Client: What is the target, and what are the starting sequences?

Consultant: The target is a MobA-like NTP transferase domain-containing protein from Desulfurobacteriaceae, and the binder is a 63-residue minibinder. Structures and binding changes alike are computed, by a model that scores predicted interfaces, and nothing here is measured.
Target sequence: MRVIFEPFKEFSPIFGIYTGMRASRFDRILFVPGDLPLLKGEFISEFSREIPPAVLVEGERLHSLLFLISKFSLPIVEEFLKSGGHKLRELHQRLSSRLVPFEKFRYLDYRAVSLLNVNRKEDYIEAVCR
Starting binder, the first baseline: MKVLEKYLRFPSGRKVRVFLFEDEKGNKYLLNLFIEEPDGVPIILVPTEPIDVDNFDIVDKNE

The predicted pose of the binder on its target:
């Protein structure tokens, strides 16, 4: 068992990305945000087949926590954090993430139910692990 | 200020690997949650804002 120490003073979603990439046993990792409880498995399965790094966009909206990345990109995430980076849009610029439009997958989810946010106070995490 | 590897145990008995952020006051927040995926691409859930873990059953791997 490893305890991973981070020299950061405040919470950031990028710490979850970094620690997840370091701890994963697999080269490819799909990150999903914690507020999309209606995420369809068919959509996720097809999106997971994209060439990393790839991030989902919906029109002009960047879904910055819905993305596929390779562990080969770990040095870029590390350097971004060391330089004081904290904005997810800037991280994707540093990664040169390919913008993948949700329209590519709309045949699986034409009403875009997968992208509907809900109130996180209702413990989406418990629902996912039911 | 620490990052801790733990497991979130659900009432069903399922345990899910998580990392926690612990601030200087000892408050713990969820950094991520590892969801197993059958086709070999792991899914890692990342909260969009801090989620306090006080009401979750946090255990070590062998509990």
């Amino acid at each position: 068992m490893r305890v991973i120490f981070e020299p950061f003073k405040e919470f950031s979603p990028i710490f979850g990305i970094y620690t997840g990439m370091r701890a994963s046993r697999f080269d490819r990792i799909l990150f999903v945000p914690g507020d999309l409880p209606l995420l369809k498995g068919e959509f996720i399965s097809e999106f997971s087949r994209e060439i990393p790094p790839a991030v989902l966009v919906e029109g002009e909206r960047l879904h910055s926590l819905l993305f596929l990345i390779s562990k080969f990109s770990l040095p870029i995430v590390e350097e971004f954090l060391k330089s004081g980076g904290h904005k997810l849009r800037e991280l994707h610029q540093r990664l040169s993430s390919r913008l993948v439009p949700f329209e590519k997958f709309r045949y699986l989810d034409y009403r875009a139910v997968s992208l509907l946010n809900v109130n996180r106070k209702e413990d989406y995490i418990e629902a996912v692990c039911r | 200020m620490k990052v801790l590897e733990k497991y979130l145990r659900f009432p069903s008995g399922r345990k899910v690997r998580v990392f926690l952020f612990e601030d200087e006051k000892g408050n713990k927040y969820l950094l991520n949650l590892f969801i197993e995926e059958p086709d070999g691409v792991p899914i890692i859930l990342v909260p969009t804002e801090p989620i306090d873990v006080d009401n979750f059953d946090i255990v070590d791997k062998n509990e």

Client: Where does the binder sit?

Consultant: It covers a largely greasy site on the target: the strand Arg28 to Pro33, the helical stretch around Phe15 to Ala23, and the helix Lys121 to Cys129. The binder's strand 4 pairs backbone to backbone with target Leu30, Val32 and Gly34. Its strand 3 lies over the target's helices, where binder Asn32 hydrogen-bonds to Thr19 and to the backbone of Gly16.

Client: Take Val41→Ile, in the loop before strand 4. What does the mutation do?

Consultant: Val41 only grazes target residues such as Arg28, Ile29 and Ser48. The mutant is predicted to be tolerated, with no real change, so the baseline stays. Ile41 rests on target Arg28 and Ser48, but the slightly larger side chain probably adds too little contact to matter.

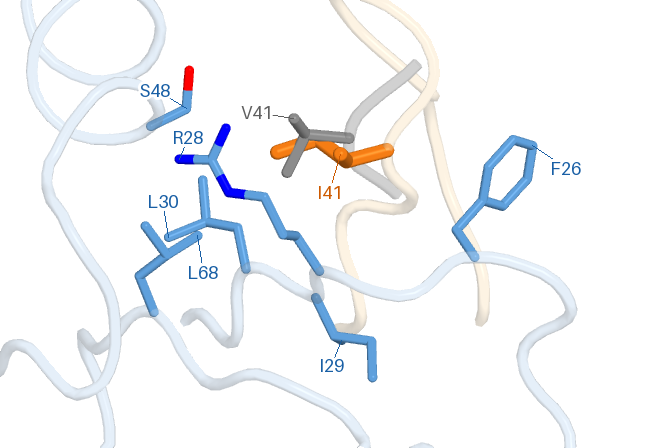
Close-up of Val41→Ile, with the old side chain gray, the new one orange and target residues blue, including Arg28 and Ser48. These views use one predicted model apiece and draw its polar contacts as dashes; the text follows the consensus of the predictions, so the two can differ.

Client: And Phe10→Leu, on strand 1?

Consultant: Phe10 lies against target Cys129. Its replacement is predicted to be neutral, and the baseline is kept. Leu10 shifts to target Val128. Either side chain is hydrophobic, which likely suffices at this greasy patch.

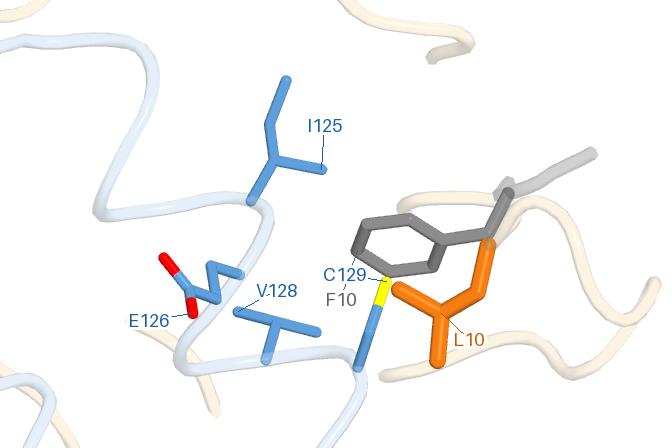
Close-up of Phe10→Leu beside target Ile125, Glu126, Val128 and Cys129.

Client: What about Leu4→Phe/Val46→Thr, on strands 1 and 4?

Consultant: Leu4 just brushes target Val3, while Val46 packs against target Pro13, Phe31 and Leu65 and pairs with the backbone of Val32 and Gly34. Together the mutations are predicted to be damaging, so the baseline stands. Thr46 keeps the backbone pairing but loses Phe31 and Leu65. Putting a polar group in a greasy pocket may be the cost, though the pair can't be separated.

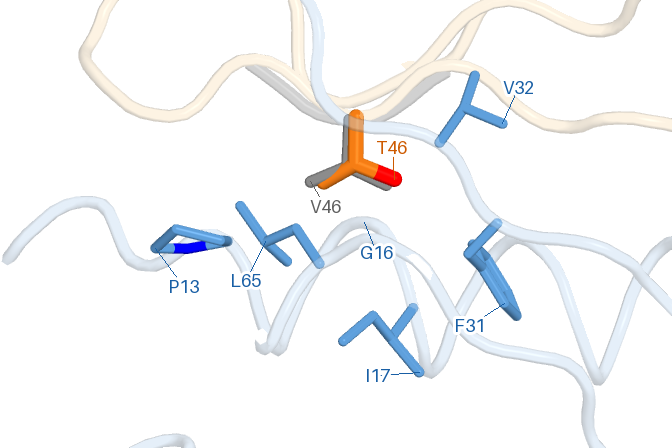
Close-up of Val46→Thr near target Pro13, Phe31, Val32 and Leu65.

Client: Next, Glu49→Val/Phe56→Tyr, both in loops.

Consultant: Glu49 hardly meets target Phe11, and Phe56 has no steady partner. The double mutant is predicted to be tolerated without gain, leaving the baseline as it was. Val49 still only skims Phe11, while Tyr56 now leans on target Ile125. That one new contact appears to be worth little.

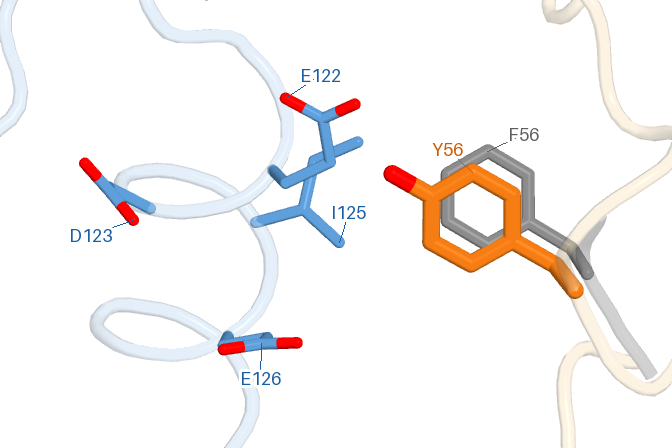
Close-up of Phe56→Tyr by target Glu122, Asp123, Ile125 and Glu126.

Client: Arg14→Lys, on strand 2?

Consultant: Arg14 makes only light contact with target Val128 and Cys129. The swap is predicted to change nothing notable, and the baseline remains. Lys14 touches Cys129 and Arg130 just as lightly, and the positive charge is preserved.

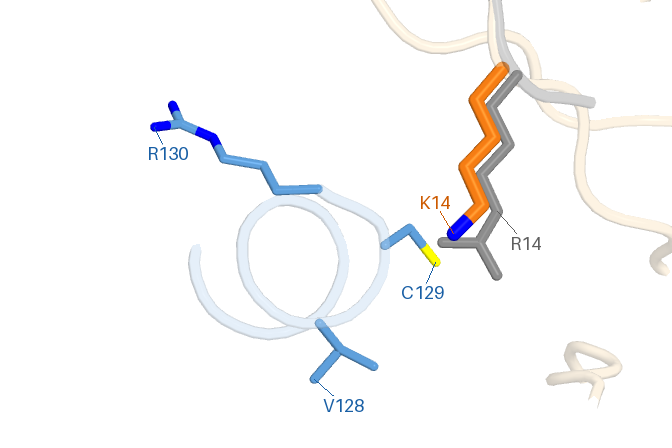
Close-up of Arg14→Lys near target Val128, Cys129 and Arg130.

Client: Phe10→Leu returns, now as Phe10→Leu/Val16→Leu. What do those two touch?

Consultant: Both Phe10 and Val16, on neighbouring strands, pack on target Cys129. The mutant is predicted to be tolerated, no better than the baseline, which is retained. Leu10 holds Cys129 while Leu16 merely grazes it. Trading one hydrophobic side chain for another again seems to matter little here.

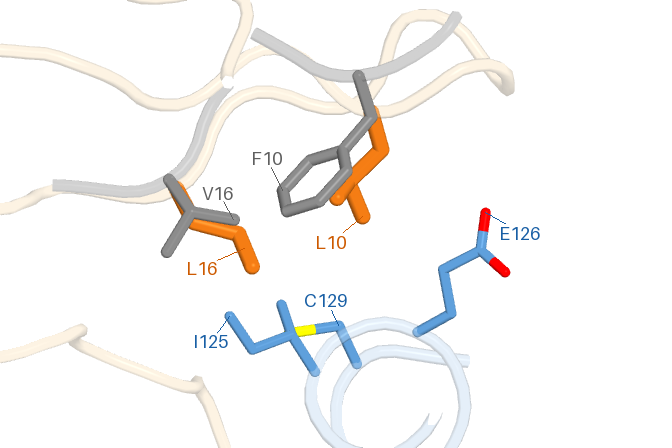
Close-up of Phe10→Leu/Val16→Leu around target Ile125, Glu126 and Cys129.

Client: Glu5→Tyr/Leu31→Ile, on strands 1 and 3?

Consultant: Glu5 skims target Met1 and Arg2; Leu31 packs on target Phe11 and Phe15. This pair is predicted to be damaging, and the baseline is unchanged. Tyr5 gains Arg2, but Ile31 keeps only Phe15, and binder Phe21 also loses Phe11. Weaker packing around Phe11 is a plausible reason, with the blame not assignable to either mutation.

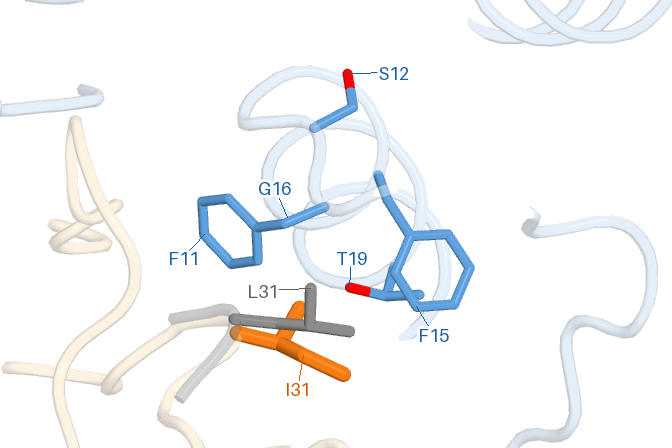
Close-up of Leu31→Ile near target Phe11, Phe15, Gly16 and Thr19.

Client: Asn32→Tyr, also on strand 3?

Consultant: Asn32 is the residue that hydrogen-bonds to target Thr19 and the Gly16 backbone. The mutant is predicted to be severely damaging, so the baseline holds. The model no longer settles on a trustworthy way for the two proteins to dock, so there are no new contacts to read. Tyrosine is much bulkier than asparagine, and probably can't fit in its place.

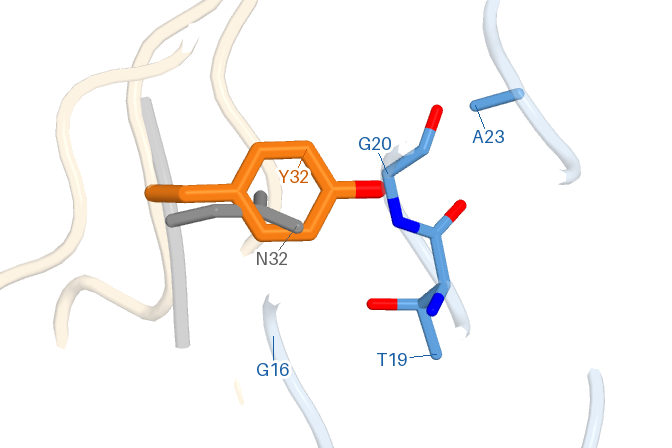
Close-up of Asn32→Tyr at target Gly16, Thr19, Gly20 and Ala23.

Client: Next door, Leu31→Trp?

Consultant: Leu31 sits on target Phe11 and Phe15. Here too the prediction is heavily damaging, and the baseline is not replaced. Yet Trp31 packs on Phe15, Gly16 and Thr19 and hydrogen-bonds to Thr19 and the Phe15 backbone. The contacts alone don't explain the loss; crowding by the large ring is one possibility.

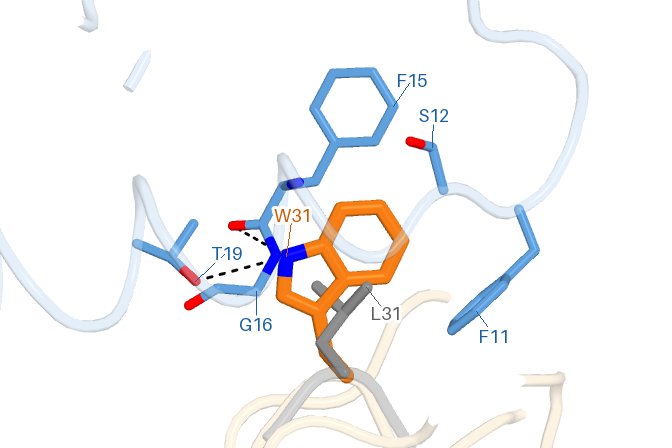
Close-up of Leu31→Trp with target Phe11, Phe15, Gly16 and Thr19.

Client: Leu30→Phe/Pro47→Ile, on strand 3 and in the loop after strand 4?

Consultant: Leu30 packs on target Ile125, and Pro47 lightly touches Phe11, Pro13, Gly34 and Leu65. The combination is predicted to be damaging; the baseline carries on. Phe30 keeps Ile125 and Ile47 gains Phe11, but binder Asn32 no longer packs on Gly16, nor Leu33 on Cys129. Added bulk may disturb these neighbours, and which mutation does so is unresolved.

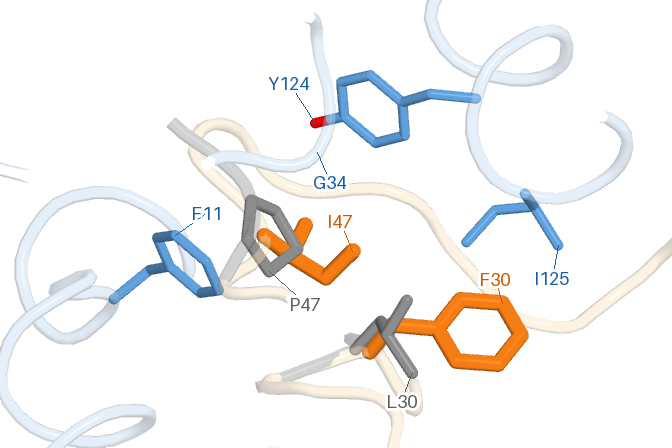
Close-up of Leu30→Phe/Pro47→Ile near target Phe11, Gly34, Tyr124 and Ile125.

Client: Pro38→Glu, in the loop between strands 3 and 4?

Consultant: Pro38 has no steady contact with the target. The mutation is predicted to be advantageous, so the Glu38 design becomes the new baseline. Glu38 itself only brushes target Phe26. Binder Val41 gains Arg28 and Ile29, while Phe19 and Phe21 give up some packing. These contacts don't account for the gain.

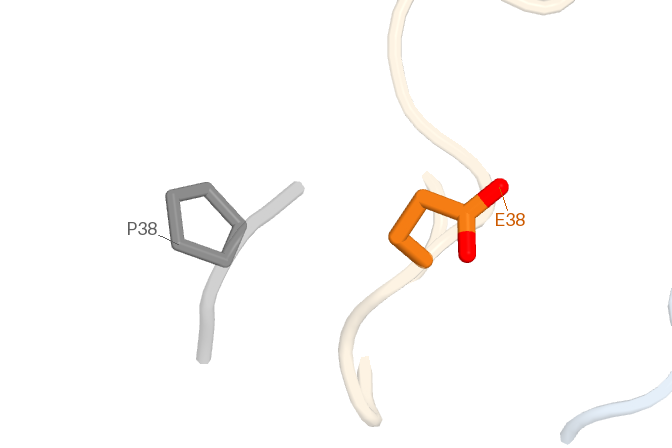
Close-up of Pro38→Glu, with the old binder laid onto the new pose and no target residue close enough to be drawn.

Client: On that baseline, Ile44→Phe in strand 4?

Consultant: Ile44 packs on target Gly20, Ile29 and Phe31 and pairs with the backbone of Leu30 and Val32. The mutant is predicted to be severely damaging, and the Glu38 baseline stays. Phe44 retains all those contacts, but binder Arg17 loses its hydrogen bond to the Ala23 backbone, and Phe34 comes away from Gly20 and Ala23. The larger ring probably pushes its surroundings apart.

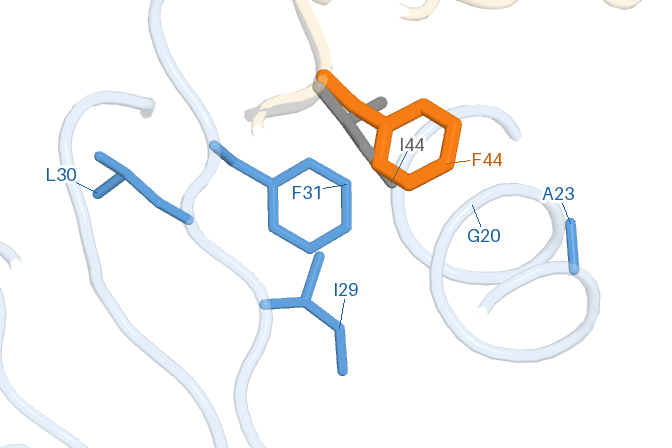
Close-up of Ile44→Phe among target Gly20, Ala23, Ile29, Leu30 and Phe31.

Client: Pro42→Asn/Pro50→Thr, at the start of strand 4 and in the loop beyond it?

Consultant: Pro42 packs on target Phe26 and pairs with the backbone of Leu30; Pro50 packs on Phe11. Together they are predicted to be advantageous, and this double mutant becomes the baseline. The Asn42 side chain hydrogen-bonds to the backbone of target Arg25, Phe26 and Arg28, and packing reaches Ser24 and Ile29. Thr50 only skims Phe11 and Lys121. Asn42's polar side chain, able to bond where proline's can't, is the likelier source, though the pair doesn't prove it.

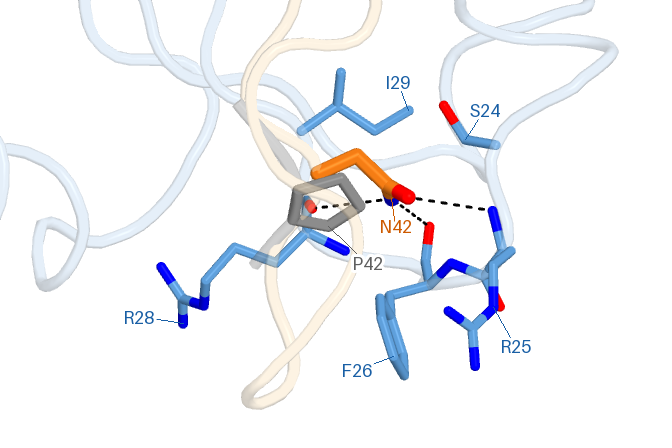
Close-up of Pro42→Asn near target Ser24, Arg25, Phe26, Arg28 and Ile29.

Client: Ile43→Val/Thr50→Pro, which puts proline back at 50?

Consultant: Ile43, on strand 4, packs on target Leu30, and Thr50 barely reaches Phe11 and Lys121. The mutant is predicted to be tolerated, level with the baseline, which is kept. Val43 still covers Leu30, and Pro50 regains Phe11. This hints that position 50 matters little, unless the two mutations offset each other.

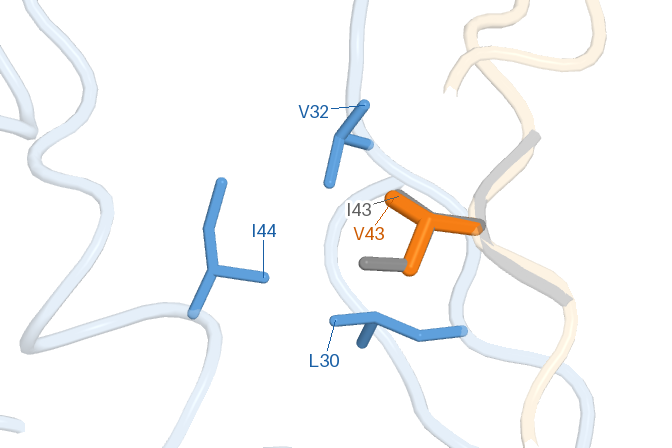
Close-up of Ile43→Val beside target Leu30, Val32 and Ile44.

Client: Phe21→Arg, on strand 2?

Consultant: In this baseline Phe21 packs on target Pro7. Its loss is predicted to be tolerated, with no change of baseline. Arg21 finds no steady partner, though binder Met1 now reaches Phe15. The contact with Pro7 seems to contribute little.

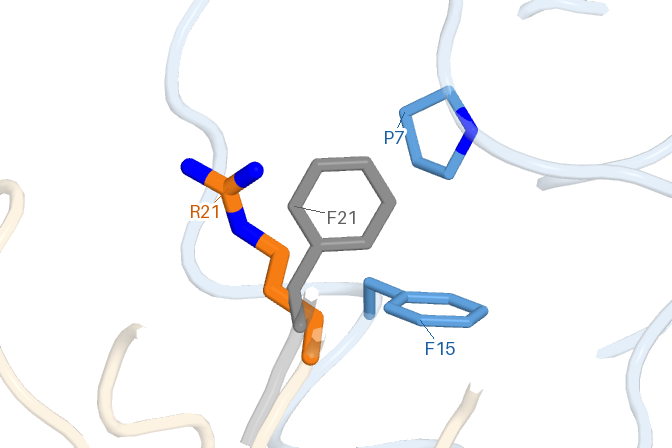
Close-up of Phe21→Arg near target Pro7 and Phe15.

Client: And Arg14→Gln, revisiting strand 2?

Consultant: Arg14 now packs on target Cys129 and hydrogen-bonds to its backbone. Even so, the mutant is predicted to be neutral, and the baseline remains. Gln14 makes no steady contact, and nearby packing on Glu126, Val128 and Cys129 thins out. That edge of the site seems to carry little of the predicted binding.

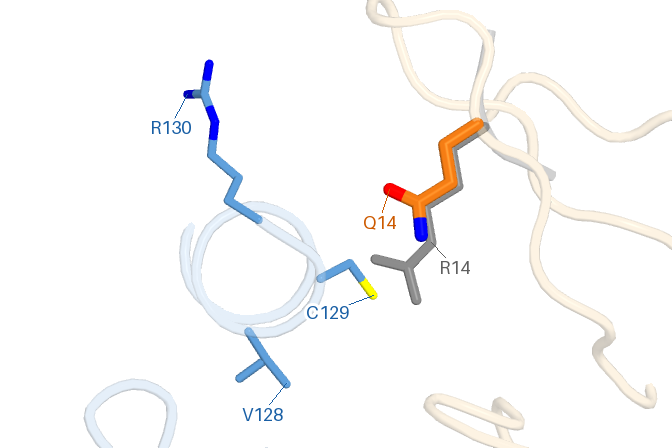
Close-up of Arg14→Gln by target Val128, Cys129 and Arg130.

Client: Which design stands as the overall best?

Consultant: The one with Pro38→Glu, Pro42→Asn and Pro50→Thr, predicted to bind far better than the start.
Best design: MKVLEKYLRFPSGRKVRVFLFEDEKGNKYLLNLFIEEEDGVNIILVPTETIDVDNFDIVDKNE

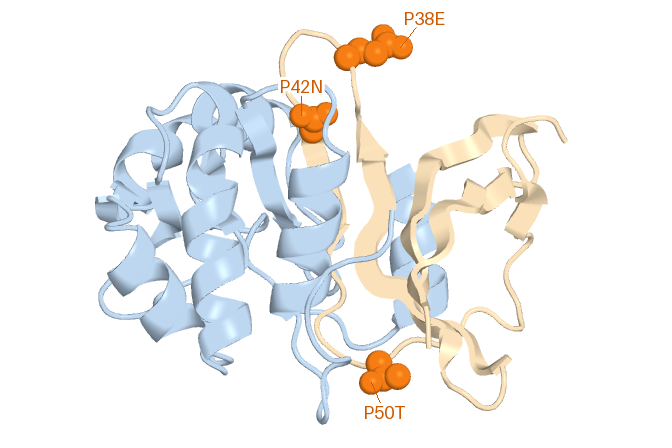
The whole complex, with the target pale blue, the binder pale orange and the side chains that differ from the start as orange spheres.

Client: What does this target want from a binder?

Consultant: The predictions favor a strand that pairs with target Leu30, Val32 and Gly34 and carries a compact aliphatic side chain at 44; phenylalanine there is heavily damaging. At 32 they favor a small polar residue like asparagine, bonding to Thr19 and the Gly16 backbone, and not a bulky tyrosine. Leucine suits 31, facing Phe15: tryptophan is severely damaging, and isoleucine appears in a damaging pair.

At 42, a side chain that can hydrogen-bond to the backbone of Arg25, Phe26 and Arg28 looks valuable, although it was tested only alongside the change at 50. Glutamate at 38 is favored over proline for reasons the contacts leave open.

Positions 10, 14, 16, 21, 41 and 43 accept the changes tried, so they offer room for other needs. Be wary of a polar residue at 46, or of extra bulk at 30 and 47, since each occurs in a damaging pair whose culprit is unknown. Above all, more contacts don't guarantee a better prediction: Trp31 gains hydrogen bonds and still fares far worse.